# Recognition of a DUF365 Domain by a Nanobody: A Case Study in Sixteen Variants

The target is a DUF365 domain-containing protein from Methanosarcinales.

Target sequence, numbered sequentially: MTLSSPFAVIYPLPSHLASRILNGKKSVFVKYPTHETISPKLASCKKLLFYISSSNKEIAGEADIVSIKLMILSDGVSEYGNRLFLTGDELREYSGGRDNKKMMVFVLGEIAKYPEAKCLGRGITMVGEYMSKEEYDDLVGDLI

Starting nanobody, the binder, also numbered sequentially: EVQLVESGGGLVQAGGSLRLSCVASGITLSGNTLAWYRQPPGNERDWVATILNDEIVYADSVKGRFTVSRDNAKNTLYLQMNSLEPEDTATYYCWDYQNAIWGQGTLVTVSS

Backbone model:
Amino acid sequence: MTLSSPFAVIYPLPSHLASRILNGKKSVFVKYPTHETISPKLASCKKLLFYISSSNKEIAGEADIVSIKLMILSDGVSEYGNRLFLTGDELREYSGGRDNKKMMVFVLGEIAKYPEAKCLGRGITMVGEYMSKEEYDDLVGDLI
Amino acid sequence: EVQLVESGGGLVQAGGSLRLSCVASGITLSGNTLAWYRQPPGNERDWVATILNDEIVYADSVKGRFTVSRDNAKNTLYLQMNSLEPEDTATYYCWDYQNAIWGQGTLVTVSS
């Protein structure tokens, strides 16, 4: 069986948080992994797609993944400051006592909000979902 | 004090093979997510492969030709490169995601 490497990862976000990134104001996304590791599948991804966790099961935009690093909360705040999509207070709330555990820090580039959101047609859990290049092209490509 | 050091690069004819090594000091590679990247002359650094424990994912351009392996006793990551093509010419780097460090790189030149 030939296995394709994933091309993109989809993560859910509330609309107001996704808009901070997609409007170009913020360029660093963070997420606590189940273990303090980065899976090889995630490391292979070129794109991060933003699923809006509200209704309609839609993807509102994308970004290139420039880098992924594992950092504790204080190091991430010190290095990225106001580029982070969450404020320091919001990060501490999100950490929920995990301040000294490493979070994944995604530095993003080529951030693009779609002119019309793309319907995925299914829900995405907080663990996210991988997408092949073929699926990505079908979703966001110029199909006739 | 904490270092990754790549070696094994050199000049090779198309169709040939090389094995690159990445030796760590000051850190332990076991259980870490590790990667090989390459930077072709005048281009950006490209991802080649990533390993965590027994899980390995390769870039499509090297799949079937390159093999990643690890020797925990020697604290060393390997890249076996077979069926080399001129397009594989690049400086090859190892990367440790947990410690956020790069090696210094080793140059591979594949002549036609």

Every structure and every outcome below is a computed prediction of the interface, not a laboratory measurement.

## 1. Y58I in CDR2

This substitution replaced the binder's Tyr58 with isoleucine. The Y58I variant's predicted grip on the target was tighter than before, and it became the current lead. Tyr58 had made only glancing contact with the target's Ser5, whereas Ile58 packed against the target's Thr2. A compact, greasy side chain probably suited this spot better than a large aromatic ring that found little to rest on.

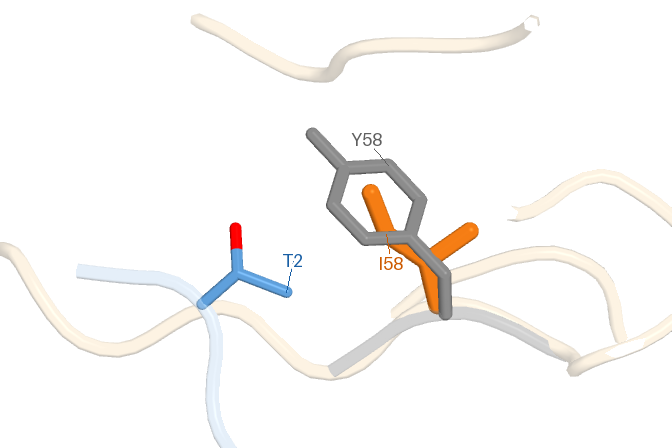
Close-up of Y58I, with the old side chain in gray, the new one in orange and the target's Thr2 in blue. Here and below, any dashes link polar atoms that lie close in one sampled model; the text goes by what most predictions agree on, which may be fewer bonds.

## 2. L52Q in CDR2

Here glutamine took the place of the binder's Leu52. As a result of L52Q, predicted affinity decreased, and the current lead kept its leucine. Leu52 had packed on the target's Thr37 and Pro40; Gln52 held on to Pro40 but lost Thr37. A likely reason is polarity: glutamine's amide gains little from lying against proline and gives up some of leucine's greasy contact.

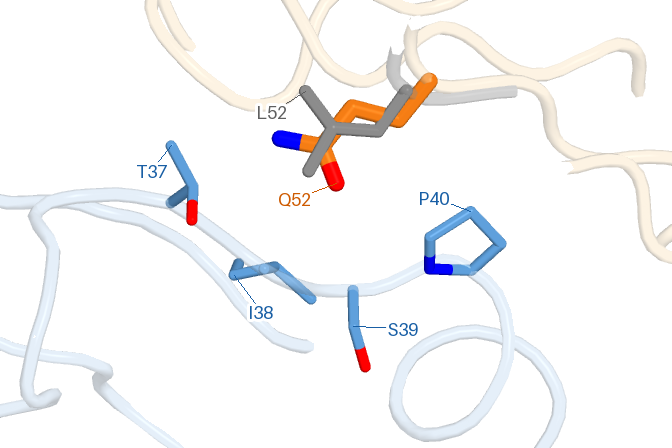
Close-up of L52Q beside the target's Thr37, Ile38, Ser39 and Pro40.

## 3. T33F in CDR1

The binder's Thr33 was exchanged for phenylalanine. Predicted binding verdict, T33F in the binder: much worsened, so threonine stayed. The side chain of Thr33 had hydrogen-bonded to the backbone of the target's Ile38 while also packing on that residue. With Phe33, the prediction did not settle on a dependable placement, so no new contacts can be read. Phenylalanine is far bulkier and cannot form the side-chain hydrogen bond, which may explain the large loss.

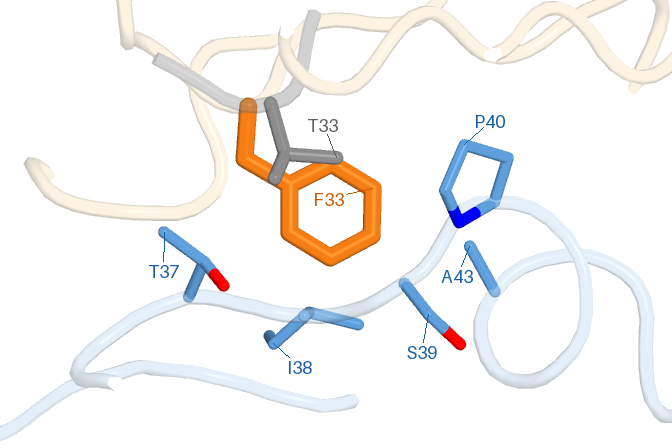
Close-up of T33F, laid onto the earlier design's pose, with the target's Thr37, Ile38, Ser39, Pro40 and Ala43.

## 4. V57A in CDR2

Alanine replaced the binder's Val57, trimming the side chain. V57A made the nanobody likely a poorer binder than the current lead, which therefore kept valine. Val57 had packed on the target's Ser5, Pro40 and Lys41; Ala57 reached only Pro40. Nearby, binder residues Asp54 and Ile56 lost backbone hydrogen bonds to the target's Met1, and Glu55 lost its packing on Leu3. A new hydrogen bond from the binder's Lys63 to the backbone of Leu3 did not make up the difference. The smaller side chain probably left this part of the interface underfilled.

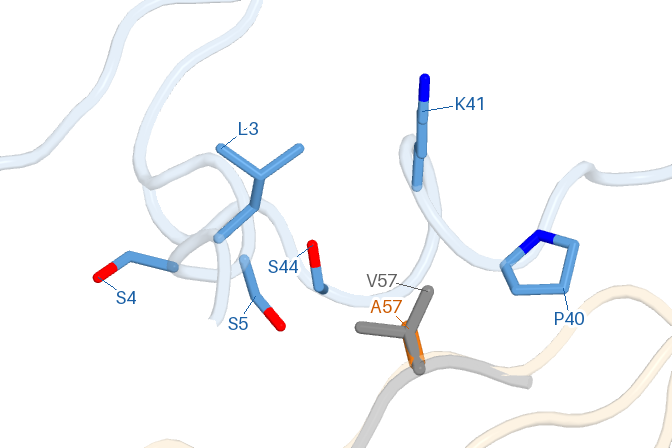
Close-up of V57A beside the target's Leu3, Ser4, Ser5, Pro40, Lys41 and Ser44.

## 5. T50V + W95Y in CDR2 and CDR3

Two substitutions came together: valine for the binder's Thr50 and tyrosine for its Trp95. For the T50V + W95Y variant, the predicted strength of binding grew, and both changes passed into the current lead. Val50 packed on the target's Pro40 and Ala43, just as Thr50 had. Trp95 had only grazed the target's Ile68, and Tyr95 made no steady contact. Elsewhere, the binder's Asp46 gained a salt bridge with the target's Lys46 and Gln98 packed on Thr37, while Ile58 lost its packing on Thr2. Valine's greasier surface may have suited Pro40 and Ala43, but the paired test cannot divide the gain.

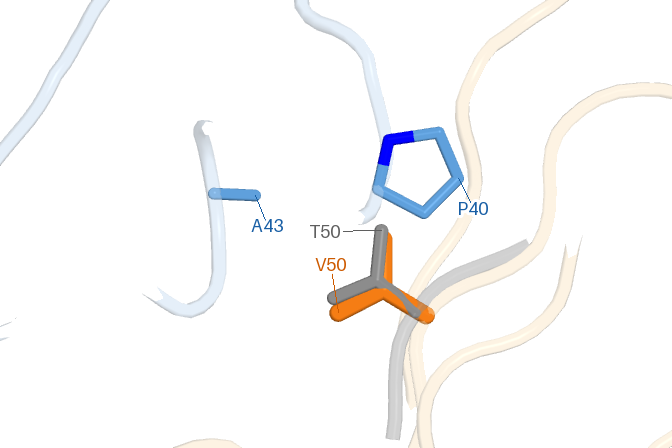
Close-up of T50V beside the target's Pro40 and Ala43.

## 6. E55D + V57I in CDR2

This pair shortened the binder's Glu55 to aspartate and enlarged its Val57 to isoleucine. Once E55D + V57I was introduced, the predicted interaction between binder and target weakened severely, and neither change was kept. In the current lead, Glu55 packed on the target's Leu3 and Pro40, while Val57 packed on Leu3, Pro40, Lys41 and Ser44. The variant had no reliably predicted placement. Either the shorter acid or the bulkier neighbor could have disturbed this packing; the combined test does not say which.

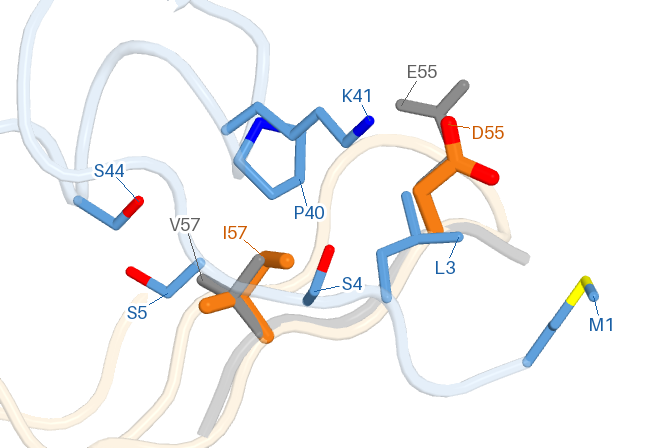
Close-up of V57I and E55D, laid onto the earlier design's pose, with the target's Met1, Leu3, Ser4, Ser5, Pro40, Lys41 and Ser44.

## 7. V50T in CDR2

This substitution returned the binder's Val50 to threonine while leaving Tyr95 in place. The V50T variant's predicted grip on the target was far looser than before, and valine remained. Thr50 still packed on the target's Pro40 and Ala43, so its direct contacts do not explain the drop. Farther away, the binder's Asp46 lost its salt bridge with the target's Lys46, and Gln98 exchanged packing on Thr37 for packing on Leu70. Threonine's added polarity is a plausible handicap against proline and alanine. The result shows that valine mattered alongside Tyr95, without showing what Tyr95 contributed by itself.

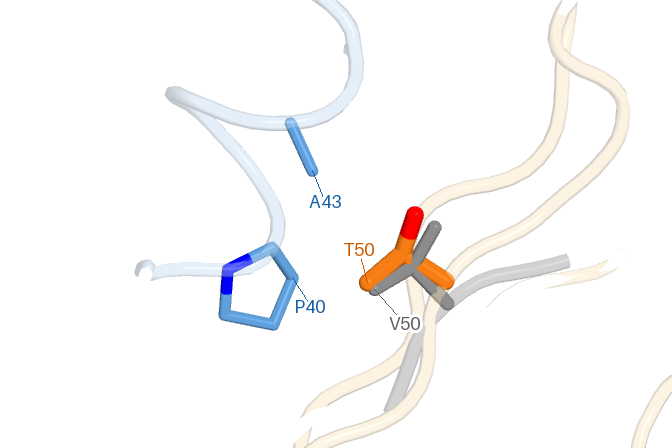
Close-up of V50T beside the target's Pro40 and Ala43.

## 8. A100G in CDR3

Glycine replaced the binder's Ala100. As a result of A100G, predicted affinity increased, and glycine joined the current lead. Ala100 had no steady contact with the target, and Gly100 only brushed Lys69. The larger changes were at neighboring binder residues: the side chain of Tyr95 gained a hydrogen bond to the backbone of the target's Ile68, and Tyr97 gained a backbone-to-backbone hydrogen bond with Leu70. Glycine's small size and flexibility may have let the loop settle closer to the target.

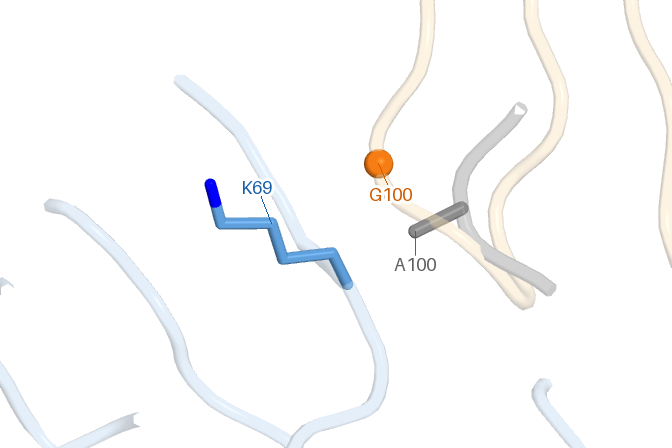
Close-up of A100G beside the target's Lys69.

## 9. N99H in CDR3

Histidine replaced the binder's Asn99. Predicted binding verdict, N99H in the binder: about steady, and the current lead retained asparagine. Both side chains touched the target's Lys102 only lightly. The binder's Val57 lost its packing on Leu3, but with no clear overall effect. Position 99 probably tolerated the exchange because neither polar side chain was doing much at the interface.

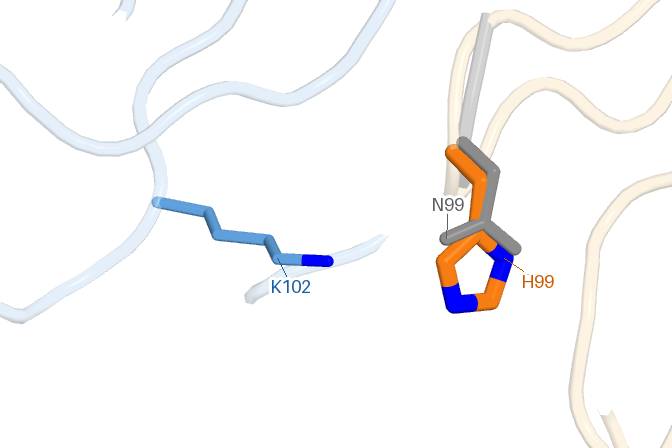
Close-up of N99H beside the target's Lys102.

## 10. L52Y + Y97N in CDR2 and CDR3

Tyrosine replaced the binder's Leu52 while asparagine replaced its Tyr97. The L52Y + Y97N combination was likely a much poorer binder than the current lead, and neither substitution was adopted. Tyr52 still packed on the target's Pro40, as Leu52 had. Tyr97, however, had packed on Ile38, Ala43 and Ile68 and shared a backbone-to-backbone hydrogen bond with Leu70; Asn97 kept only faint contact with this region. The backbone hydrogen bond from the binder's Gln98 to Lys102 also disappeared. Loss of the aromatic ring is a reasonable suspect, though this pair alone cannot assign the blame.

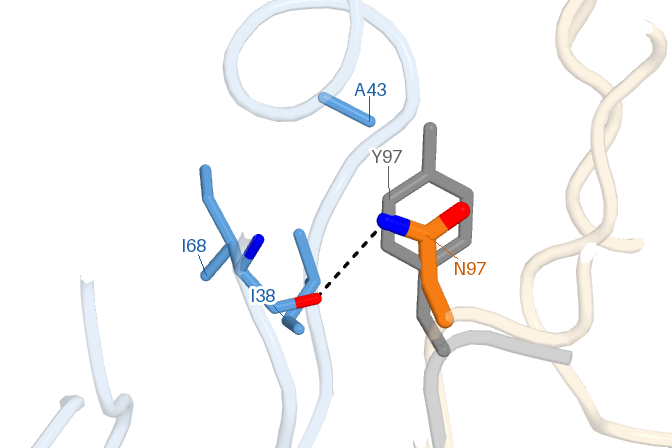
Close-up of Y97N beside the target's Ile38, Ala43 and Ile68.

## 11. I56L in CDR2

Leucine replaced the binder's Ile56, a change of shape with no change in greasy character. For the I56L variant, the predicted strength of binding essentially persisted, and isoleucine stayed in the current lead. Both residues made backbone-to-backbone hydrogen bonds with the target's Met1 and Leu3. Since the main chain supplied these contacts, the side-chain exchange probably had little to disturb.

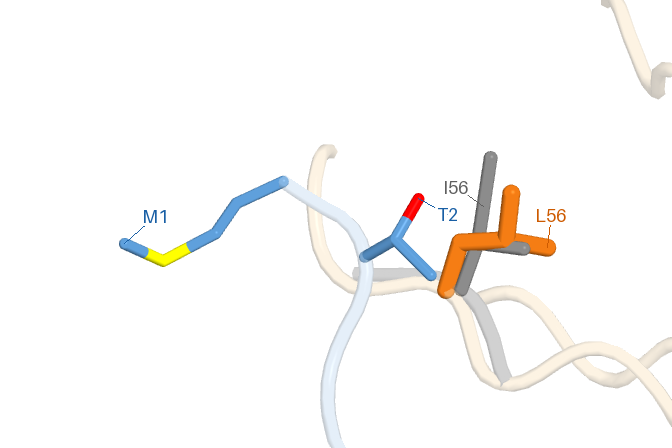
Close-up of I56L beside the target's Met1 and Thr2.

## 12. I58R in CDR2

Arginine replaced the isoleucine introduced earlier at binder position 58. Once I58R was introduced, the predicted interaction between binder and target weakened greatly, so Ile58 was retained. Ile58 had rested only lightly against the target's Thr2 and Ser5, and the arginine variant could not be placed with confidence. A long, charged side chain probably fitted poorly where a compact greasy one had sufficed, though the slight original contacts do not fully account for so large a drop.

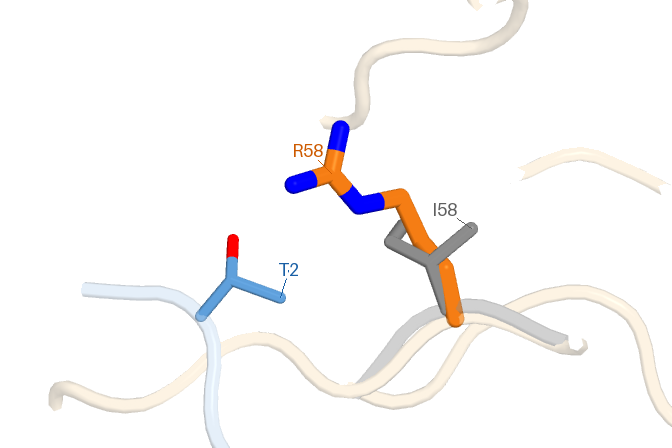
Close-up of I58R, laid onto the earlier design's pose, with the target's Thr2.

## 13. V57G in CDR2

Glycine replaced the binder's Val57, removing its side chain almost entirely. The V57G variant's predicted grip on the target was much looser than before, and valine stayed. Val57 had packed on the target's Leu3, Ser5 and Pro40, whereas Gly57 barely met Pro40. The binder's Asp54 lost its backbone hydrogen bond with Met1, and Ile56 lost those with Met1 and Leu3. Without a side chain to fill the space, this stretch of CDR2 was probably poorly anchored.

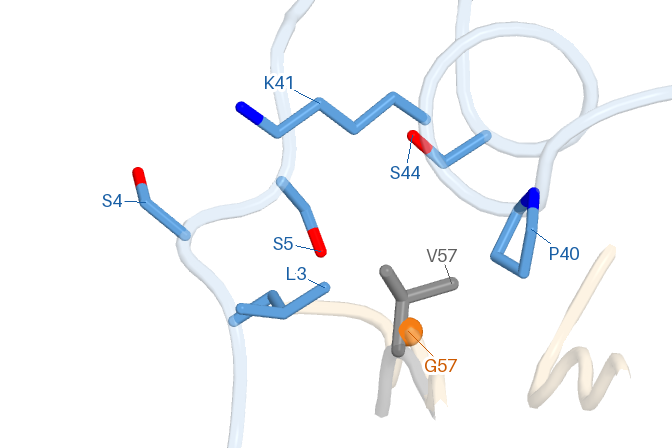
Close-up of V57G beside the target's Leu3, Ser4, Ser5, Pro40, Lys41 and Ser44.

## 14. Y97N in CDR3

The binder's Tyr97 was again replaced by asparagine, this time with Leu52 unchanged. As a result of Y97N, predicted affinity decreased sharply, and tyrosine was kept. Tyr97 had packed on the target's Ile38, Ala43 and Ile68 and formed a backbone-to-backbone hydrogen bond with Leu70. No trustworthy placement emerged for the variant. Asparagine is smaller and lacks an aromatic ring, so it probably could not replace that packing. This substitution alone was enough for a large predicted loss.

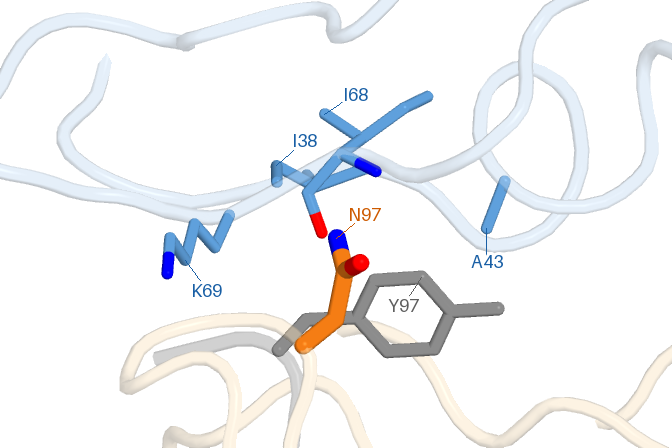
Close-up of Y97N, laid onto the earlier design's pose, with the target's Ile38, Ala43, Ile68 and Lys69.

## 15. Y95L in CDR3

Leucine replaced the binder's Tyr95. Predicted binding verdict, Y95L in the binder: far worse, leaving tyrosine in the current lead. The side chain of Tyr95 had hydrogen-bonded to the backbone of the target's Ile68. Leucine cannot form that bond, a likely contributor to the loss, but the variant's position was too uncertain to show what replaced it.

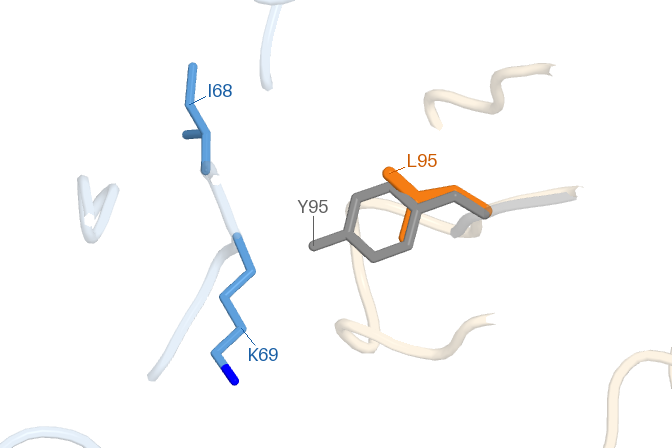
Close-up of Y95L, laid onto the earlier design's pose, with the target's Ile68 and Lys69.

## 16. V50I in CDR2

Isoleucine replaced the binder's Val50, adding one carbon to the side chain. V50I made the nanobody likely a better binder than the current lead, and the change was carried forward. Val50 had packed on the target's Pro40 and Ala43; Ile50 kept both and added Ser44. The binder's Val57 lost its packing on Leu3. Isoleucine's extra greasy surface probably accounts for the wider contact at position 50.

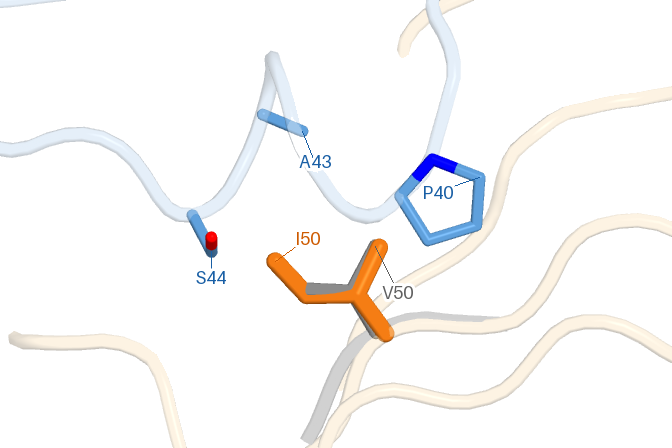
Close-up of V50I beside the target's Pro40, Ala43 and Ser44.

## The final design

The overall best design was the last lead, carrying Y58I, T50I, W95Y and A100G relative to the start. Its binding was predicted to be far stronger than the starting nanobody's.

Final nanobody sequence: EVQLVESGGGLVQAGGSLRLSCVASGITLSGNTLAWYRQPPGNERDWVAIILNDEIVIADSVKGRFTVSRDNAKNTLYLQMNSLEPEDTATYYCYDYQNGIWGQGTLVTVSS

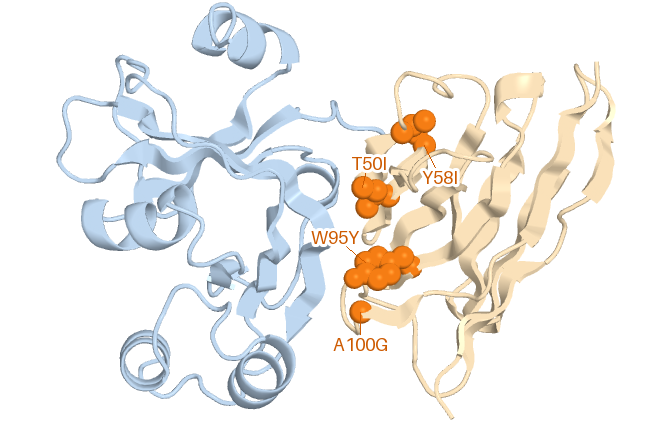
The whole final complex, with the target in pale blue, the binder in pale orange and the side chains that differ from the start as orange spheres.

## What this target wants from a binder

The predictions favor a compact, greasy CDR2 surface against the target's Pro40, Ala43 and Ser44. Binder position 50 carries much of this: valine outperformed threonine with Tyr95 present, and isoleucine did better still. Leucine is preferred over glutamine at position 52; tyrosine there was tested only alongside a damaging change. Position 57 favors valine, since alanine and glycine both lost ground, while isoleucine remains unresolved because it arrived with E55D. At position 58, isoleucine was favored over tyrosine, and arginine is best avoided.

CDR1 and CDR3 call for more specific chemistry. Thr33 offers a small side chain that hydrogen-bonds to the backbone of the target's Ile38, and phenylalanine is a poor substitute. Tyr97 supplies aromatic packing on Ile38 and Ala43 that asparagine did not replace. Tyr95 can hydrogen-bond to the backbone of Ile68, and leucine should be avoided there; tyrosine's advantage over the original tryptophan was never isolated. Glycine at position 100 was favored over alanine, perhaps by easing the loop into place. Positions 56 and 99 look more forgiving, at least toward leucine and histidine respectively.